Client: My target is a UPF0231 family protein from Parashewanella, possibly a single domain of it: MDFEFRHSTFDDSIHAFFSMEHHALGRWFTEELSQQPDTISKIELVIEELQSGKRHEWKLIGRTLSLELHRDQALIVDNSLGIDCEEDLQEDMNLYDSELTATCGLEDFEQALMSFKSFVKN

The starting design is a 67-residue minibinder: DEEQARLHIELIRDAAQRYNRYAFRAARTSNPKRRRIFESHMAVYAERAQKSRNALIRALEAIARSQ

Computed backbone of the complex, before any changes:
Amino acid sequence: MDFEFRHSTFDDSIHAFFSMEHHALGRWFTEELSQQPDTISKIELVIEELQSGKRHEWKLIGRTLSLELHRDQALIVDNSLGIDCEEDLQEDMNLYDSELTATCGLEDFEQALMSFKSFVKN
Amino acid sequence: DEEQARLHIELIRDAAQRYNRYAFRAARTSNPKRRRIFESHMAVYAERAQKSRNALIRALEAIARSQ
């Protein structure tokens, strides 16, 4: 999983760029985590609990994207995809792409999170 | 500073494209709850586009001063 973080010196913002199939992860780091960096320590604790088996899953609902963590994977899902409505089933199928969802191994997510944490402190 | 200008040109383009995609989705859905969510996304990307436009202006001013 390839990623890069960049800092804007003119507005002090942080932007994440992930490879094509993980584009929604870049969206999540940029749009959600960078706006609430205090969340990093909570996520670190959750990952530890998932790896030890004390927790089975965890979900963080953001403004536009949600993070779901499981023992073996991390999932990013655009918030528009979770609406319970039968008439929107065809739209939901058309919305499932790398722009609106991404998945990676839990260890790959942890590596990206630690890299982001280090980048923010730098 | 040219790298920063290029960064924000790309960020403006990306935010505008996302705004347009969610505007298109908002216009097509018959579900008012889903439409409201799409419109919320539009507001986020309008805000991000404006922030990057402002940063681009600052980057270009810095380049001009260094000339």
């Amino acid at each position: 999983m390839d990623f890069e973080f960049r800092h804007s010196t003119f507005d002090d913002s942080i932007h994440a760029f992930f490879s094509m199939e993980h584009h929604a992860l870049g969206r999540w780091f940029t749009e959600e985590l960078s706006q609430q960096p205090d969340t990093i320590s909570k996520i670190e604790l959750v990952i530890e609990e998932l790896q030890s088996g004390k927790r089975h899953e965890w979900k963080l609902i953001g403004r536009t994207l949600s993070l779901e963590l499981h023992r073996d994977q991390a999932l990013i899902v655009d918030n528009s995809l979770g609406i319970d409505c039968e008439e929107d089933l065809q739209e939901d199928m058309n919305l499932y792409d790398s722009e609106l969802t991404a998945t990676c191994g839990l260890e790959d997510f942890e590596q990206a999170l630690m890299s982001f944490k280090s980048f923010v402190k730098n | 500073d040219e790298e920063q200008a290029r960064l924000h040109i790309e960020l403006i383009r990306d935010a505008a494209q996302r705004y347009n995609r969610y505007a298109f989705r908002a216009a097509r859905t018959s579900n008012p709850k889903r439409r409201r969510i799409f419109e919320s996304h539009m507001a986020v990307y309008a805000e991000r586009a404006q922030k990057s436009r402002n940063a681009l202006i600052r980057a270009l001013e810095a380049i001009a001063r260094s000339q």

How does it sit?

Consultant: It uses two helices. On the first, Gln4, Leu7 and Leu11 lie along the target's strands around Ser8 and Phe17, while binder Arg18 and Arg21 pair with target Glu99. The second runs past the target's Ser80 and Glu31 to Phe10. All structures and binding outcomes here are computed predictions, with no measurement behind them.

Client: If Gln4Met, Ile37Asp and Lys51Arg were the only differences from this baseline, would binding remain the same?

Consultant: No, it is predicted to decrease. Gln4 originally hydrogen-bonds to the target backbone at His7 and Thr9, Ile37 rests against target Ser80 and Ile83, and Lys51 grazes target Asp11. The variant cannot be placed reliably, so lost hydrogen bonds or a badly sited charge are only possible causes.

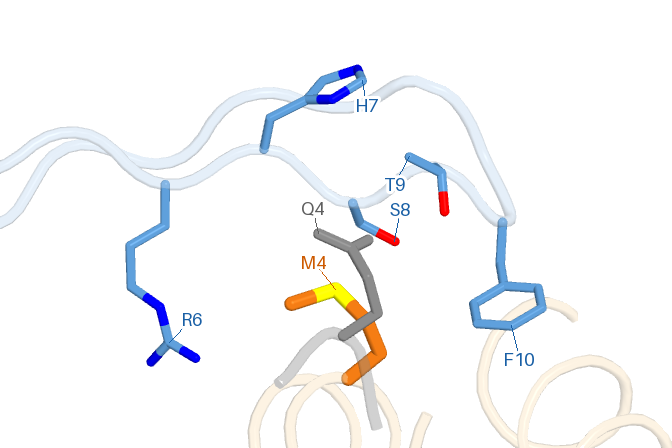
Gln4Met, with the old side chain gray, the new one orange, and target residues Arg6 through Phe10 blue. In every panel, a dashed line is a polar contact in that particular model; the discussion ignores those that don't recur across predictions.

Client: What would you expect from Ala55Glu?

Consultant: Expect weaker binding, likely. Ala55, on the second helix, touches target Asp11. There is no dependable pose for glutamate, but a larger, negative side chain may crowd and repel that aspartate.

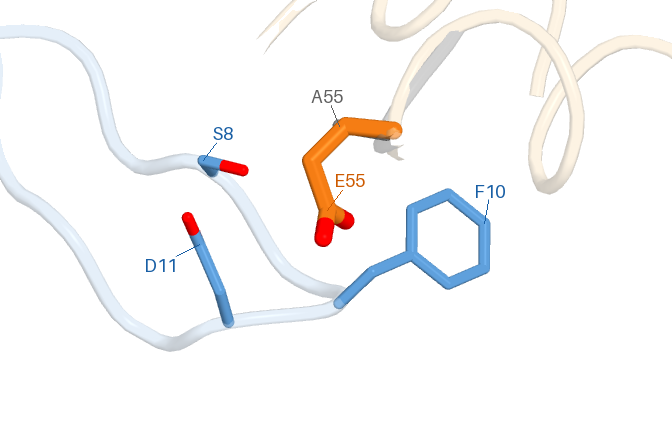
Ala55Glu beside target Ser8, Phe10 and Asp11.

Client: Your verdict on Arg21Tyr: a help, a hindrance, or neither?

Consultant: A large predicted help, and it becomes the baseline. Position 21 exchanges its salt bridge with target Glu99 for contact with target Met93 and Leu95. An aromatic ring probably suits this partly hydrophobic loop by covering its nonpolar surface.

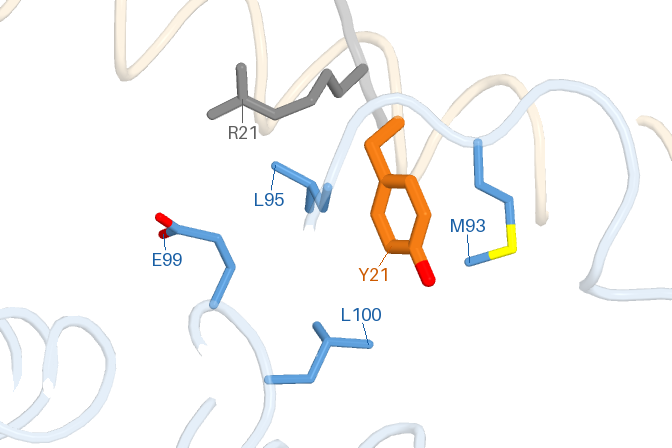
Arg21Tyr among target Met93, Leu95, Glu99 and Leu100.

Client: Would Tyr22Phe with Arg25Leu be worth keeping?

Consultant: Yes, modelled binding improves, and both join the baseline. The pose shifts, and position 22 trades a hydrogen bond to target Asp78 for packing against target Arg27 and Leu100. Arg25 lies against target Leu89, whereas Leu25 only brushes target Met93. A less polar face on the first helix may fit better, though neither edit can be credited alone.

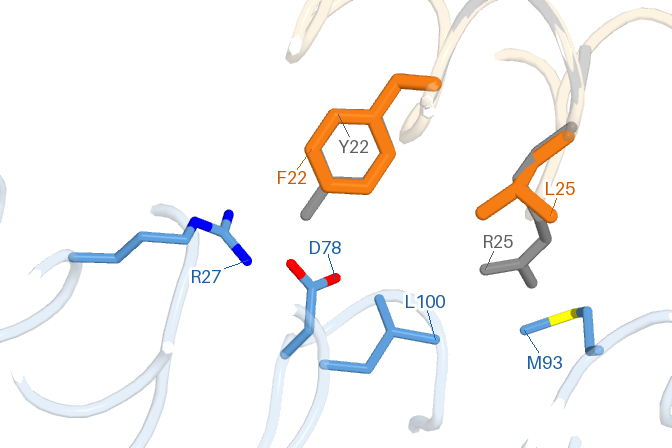
Tyr22Phe and Arg25Leu near target Arg27, Asp78, Met93 and Leu100, with the old binder overlaid on the new pose.

Client: Evaluate Arg28Lys, Phe38Tyr and Arg48Met: better binder, worse, or equivalent?

Consultant: Far worse, by prediction. The binder shifts, and Lys28 drops arginine's salt bridge to target Asp92. On the second helix, Tyr38 keeps target Ser80 but loses Met93, perhaps because a hydroxyl suits that nonpolar neighbor poorly. Met48 settles against target Glu31, which Arg48 only skims.

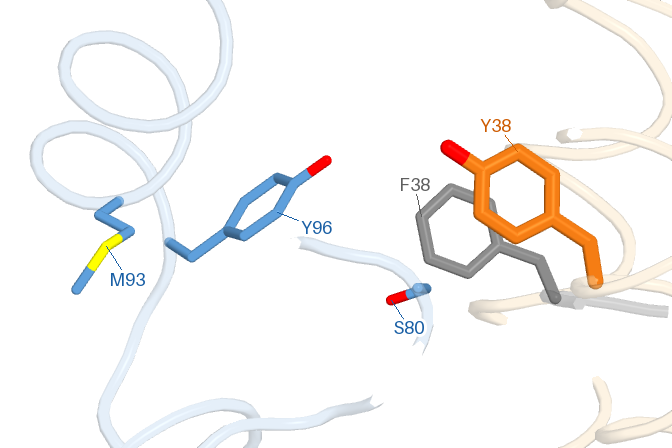
Phe38Tyr with target Ser80, Met93 and Tyr96.

Client: Rate Arg28Glu, Tyr45Arg and Asn54Tyr: helps, hurts, or neutral?

Consultant: The set hurts predicted binding badly. Glu28 forfeits the salt bridge to target Asp92. Tyr45 hydrogen-bonds to target Arg27 and Glu31; arginine there pairs with the glutamate but brings positive charge close to Arg27. These mismatches plausibly outweigh Tyr54's fuller contact with target Phe10.

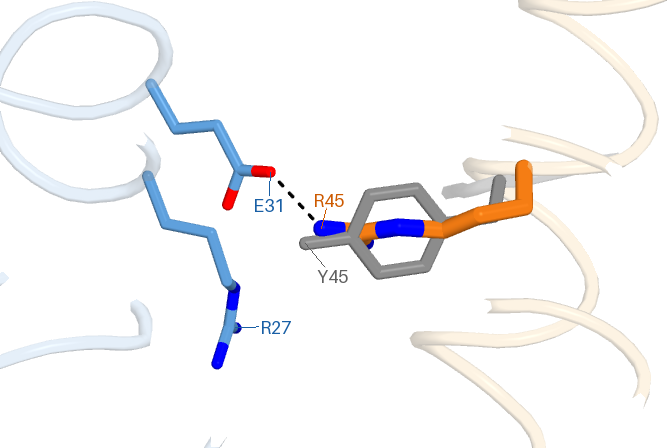
Tyr45Arg beside target Arg27 and Glu31.

Client: With Leu11Val, Arg18Leu and Val44Phe, would binding stay the same?

Consultant: No, it is predicted to increase, and all three enter the baseline. Val11 retains target His15 but releases Phe17. Leu18 lies against target His23, Arg27 and Glu99, giving up a salt bridge to Glu99 but removing a like charge beside Arg27. Phe44 reaches target Glu31, where valine has no stable contact. Less repulsion and added packing could both contribute.

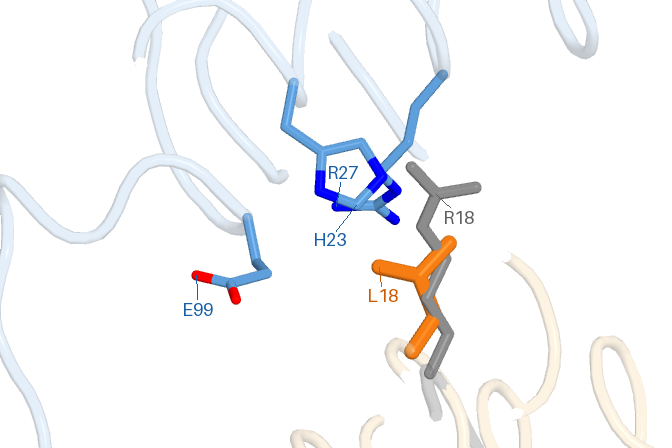
Arg18Leu among target His23, Arg27 and Glu99.

Client: What should I expect from Arg6Gln, Leu7Phe and Arg34Ala?

Consultant: Expect weaker binding, probably. Binder position 6 hardly engages either way, and Phe7 adds target His15 to leucine's contacts. Ala34, however, loses arginine's hydrogen bond to the target's Ser80 backbone and nearly all its contact with Ile83 and Met93. That is a plausible cost, though this step doesn't isolate it.

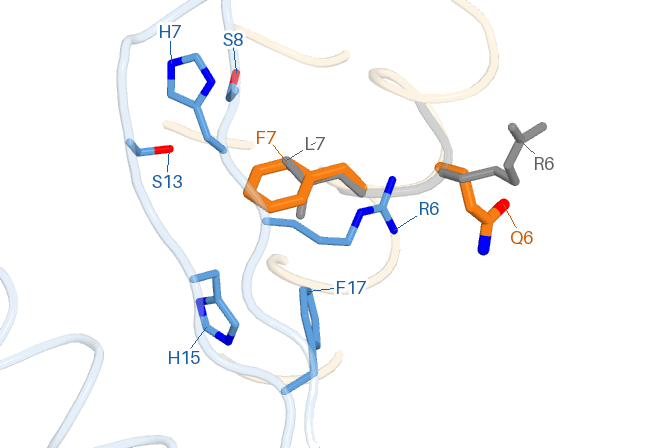
Leu7Phe and Arg6Gln near target Arg6, Ser8, His15 and Phe17.

Client: Are Gln4Arg and Glu10His a help, a hindrance, or neither?

Consultant: A large hindrance in the predictions. Arg4 leans on target Phe10 and abandons glutamine's hydrogen bonds to target His7 and Thr9, while His10 preserves contact with target Phe17. Glutamine's amide both donates and accepts hydrogen bonds, which may be what this stretch of backbone needs.

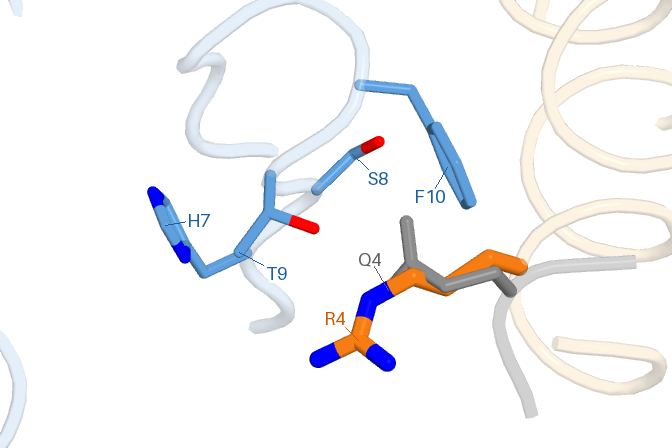
Gln4Arg alongside target His7, Ser8, Thr9 and Phe10.

Client: If Leu18Gln and Arg34Thr were adopted, would they be worth keeping?

Consultant: No, computed binding declines sharply. Gln18 keeps target His23 and hydrogen-bonds to Glu99, but leaves Arg27. Thr34 loses the bond to target Ser80 and contact with Ile83, scarcely reaching Met93. Threonine is probably too short to stand in for arginine.

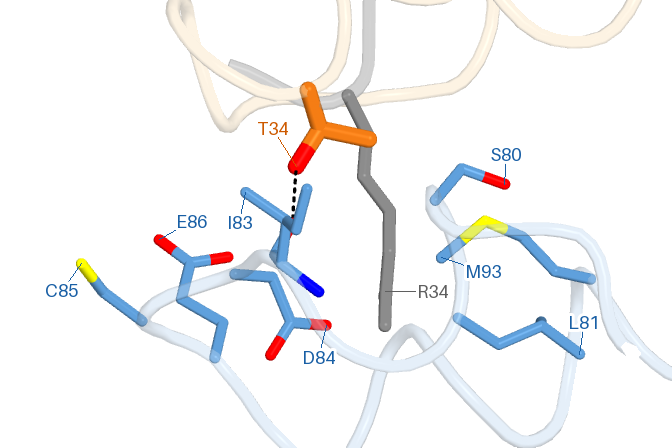
Arg34Thr near target Ser80, Ile83 and Met93.

Client: Evaluate Glu10Asp, Phe22Val and Phe24Tyr: better, worse, or equivalent?

Consultant: A much worse binder, as modelled. Asp10 gains a salt bridge to target Arg6, but Val22 loses the ring's hold on target Arg27 and Leu100, and Tyr24 comes away from target Asp92. The lost packing seems to count for more than the new charge pair.

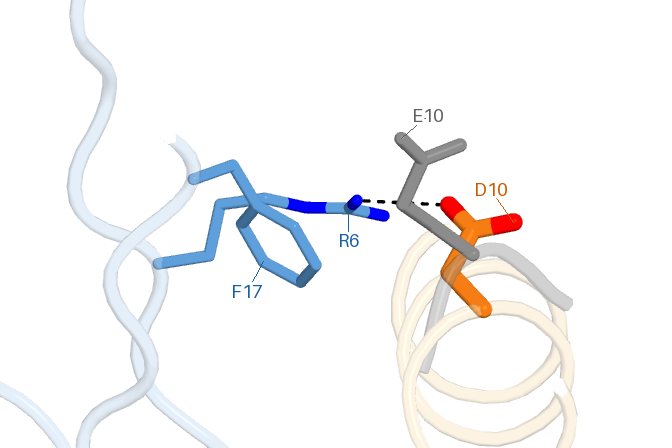
Glu10Asp with target Arg6 and Phe17.

Client: How do you rate Glu3Tyr, Glu10Gln and Leu25Phe?

Consultant: They hurt predicted binding. Tyr3 lies against target Arg6 with a hydrogen bond, while Gln10 slips almost off target Phe17. In this baseline Leu25 nestles against target Met93 and Leu100; Phe25 keeps Met93 but swaps Leu100 for Gln90 and Asp92, more polar company for a hydrophobic ring.

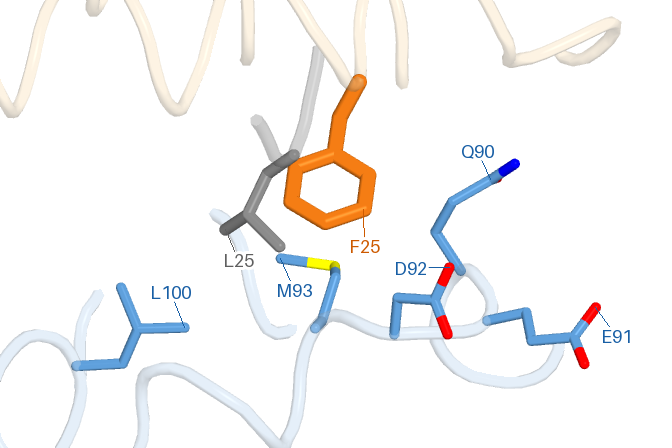
Leu25Phe near target Gln90, Asp92, Met93 and Leu100.

Client: If Glu10Gln, Gln17Arg and Tyr21Arg were the only differences, would binding remain the same?

Consultant: Yes, it is predicted to stay about the same, so the baseline stands. Gln10 still touches target Phe17. Arg21 loses tyrosine's contact with target Leu100 but forms a salt bridge with Asp97. Arg17 turns a hydrogen bond with target Glu99 into a salt bridge and also bonds to His23. Charge pairing with this acidic loop may offset the missing ring.

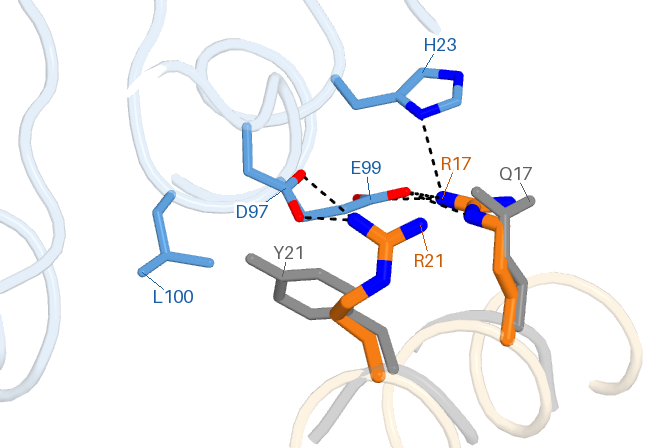
Tyr21Arg and Gln17Arg with target His23, Asp97, Glu99 and Leu100.

Client: What would you expect from Tyr21Leu with Lys33Arg?

Consultant: Expect much weaker binding. Leu21 touches target Tyr96 and Glu99, but lacks tyrosine's hydrogen bond to Asp97 and contact with Leu100. Arg33 loses lysine's salt bridge to target Asp84. Either loss could matter, and hydrophobicity alone may be insufficient at position 21.

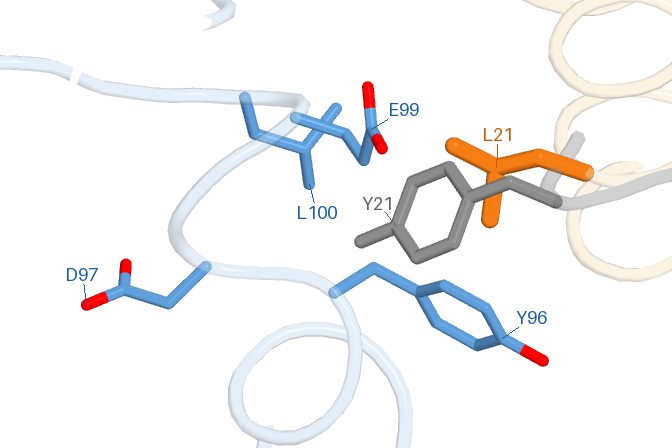
Tyr21Leu among target Tyr96, Asp97, Glu99 and Leu100.

Client: And your verdict on Leu25Phe by itself?

Consultant: A major predicted hindrance. The ring again leaves target Leu100 for Gln90 and Asp92. Despite a new backbone hydrogen bond with Gln90, binder Asp14 and Leu18 both lose target His23, suggesting that the extra bulk unsettles the helix. The contacts don't clearly explain why the earlier combination suffers less.

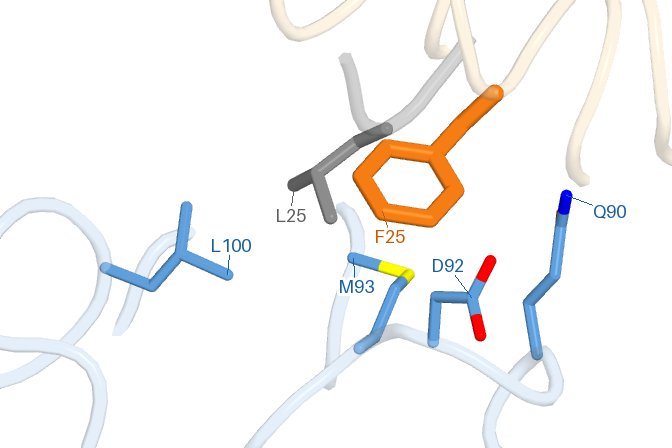
Leu25Phe beside target Gln90, Asp92, Met93 and Leu100.

Client: Would Gln17Phe, Arg34Tyr and Arg58Val be worth adopting?

Consultant: No, modelled binding falls steeply. Gln17 bonds to target Glu99, Arg34 to the target's Ser80 backbone, and Arg58 rests on target Phe10. None of their replacements finds a lasting partner, so the losses span both helices.

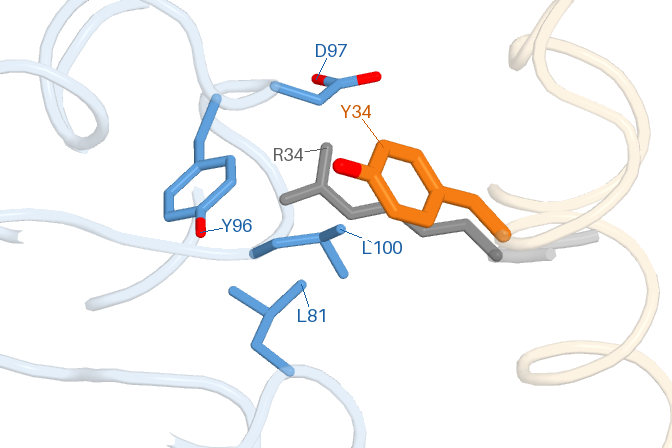
Arg34Tyr with target Leu81, Tyr96, Asp97 and Leu100, the old binder overlaid on the new pose.

Client: Evaluate Leu7Lys: better binder, worse, or equivalent?

Consultant: Far worse, the predictions say. Leu7 tucks against target Arg6, Ser8 and Phe17, whereas lysine merely grazes Arg6. The pose shifts and binder Gln4 loses its bonds to the target backbone. A positive charge probably sits poorly where nonpolar packing is needed beside an arginine.

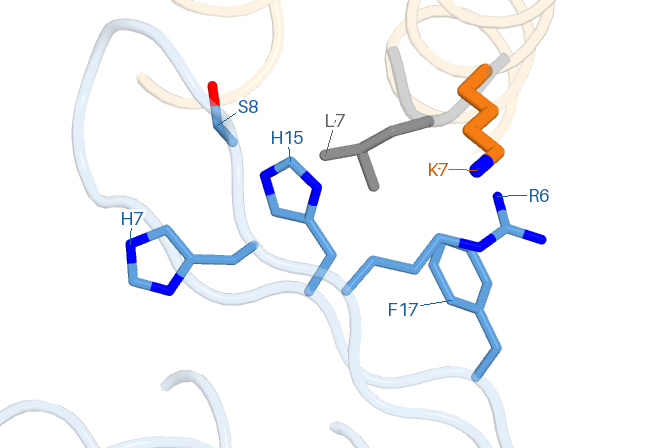
Leu7Lys near target Arg6, Ser8 and Phe17.

Client: Rate Leu7Met, Phe44Tyr and Tyr45Phe: helps, hurts, or neutral?

Consultant: This step hurts predicted binding greatly. Met7 keeps leucine's partners and adds target His7, and Tyr44 stays against target Glu31. Phe45 lacks the hydroxyl that bonds to target Arg27 and Glu31. That is the clearest local loss, although the other edits may share responsibility.

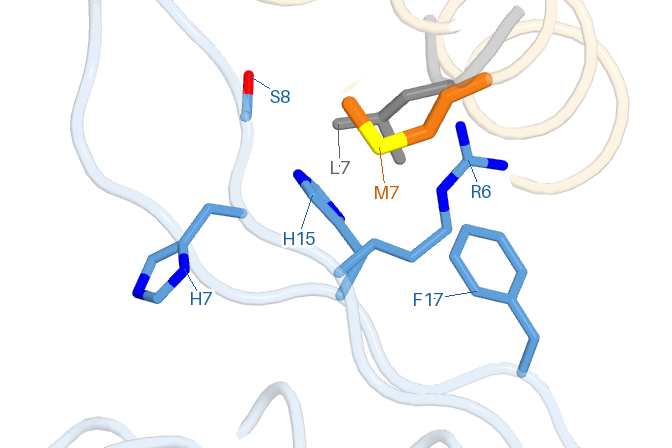
Leu7Met with target Arg6, His7, Ser8 and Phe17.

Client: Which design comes out best overall?

Consultant: The one carrying Leu11Val, Arg18Leu, Arg21Tyr, Tyr22Phe, Arg25Leu and Val44Phe. Its interface is confidently modelled, and it is predicted to bind far better than the start: DEEQARLHIEVIRDAAQLYNYFAFLAARTSNPKRRRIFESHMAFYAERAQKSRNALIRALEAIARSQ

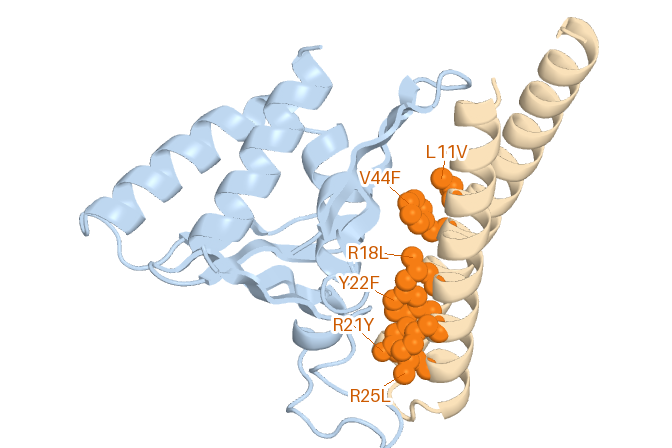
The final complex, with the target pale blue, the binder pale orange, and side chains differing from the start as orange spheres.

Client: So what does this target want from a binder?

Consultant: The predictions favor a largely hydrophobic patch of Leu18, Tyr21, Phe22 and Leu25, facing the target's Arg27 and its loop from Met93 to Leu100. Tyrosine at 21 is the only gain shown in isolation, though arginine is tolerated there alongside Arg17 and Gln10. Against the target's strands, they favor nonpolar Leu7 and the backbone-binding amide of Gln4.

Elsewhere the evidence comes from combined edits. It points to Arg28 for target Asp92, a long Arg34 for the target's Ser80 backbone, Phe44 against target Glu31, and Tyr45's hydroxyl for target Arg27 and Glu31. The predictions argue most directly against lysine at binder position 7, phenylalanine at 25 and glutamate at 55, and more tentatively against shrinking 22 or 34 or placing positive charge beside target Arg27.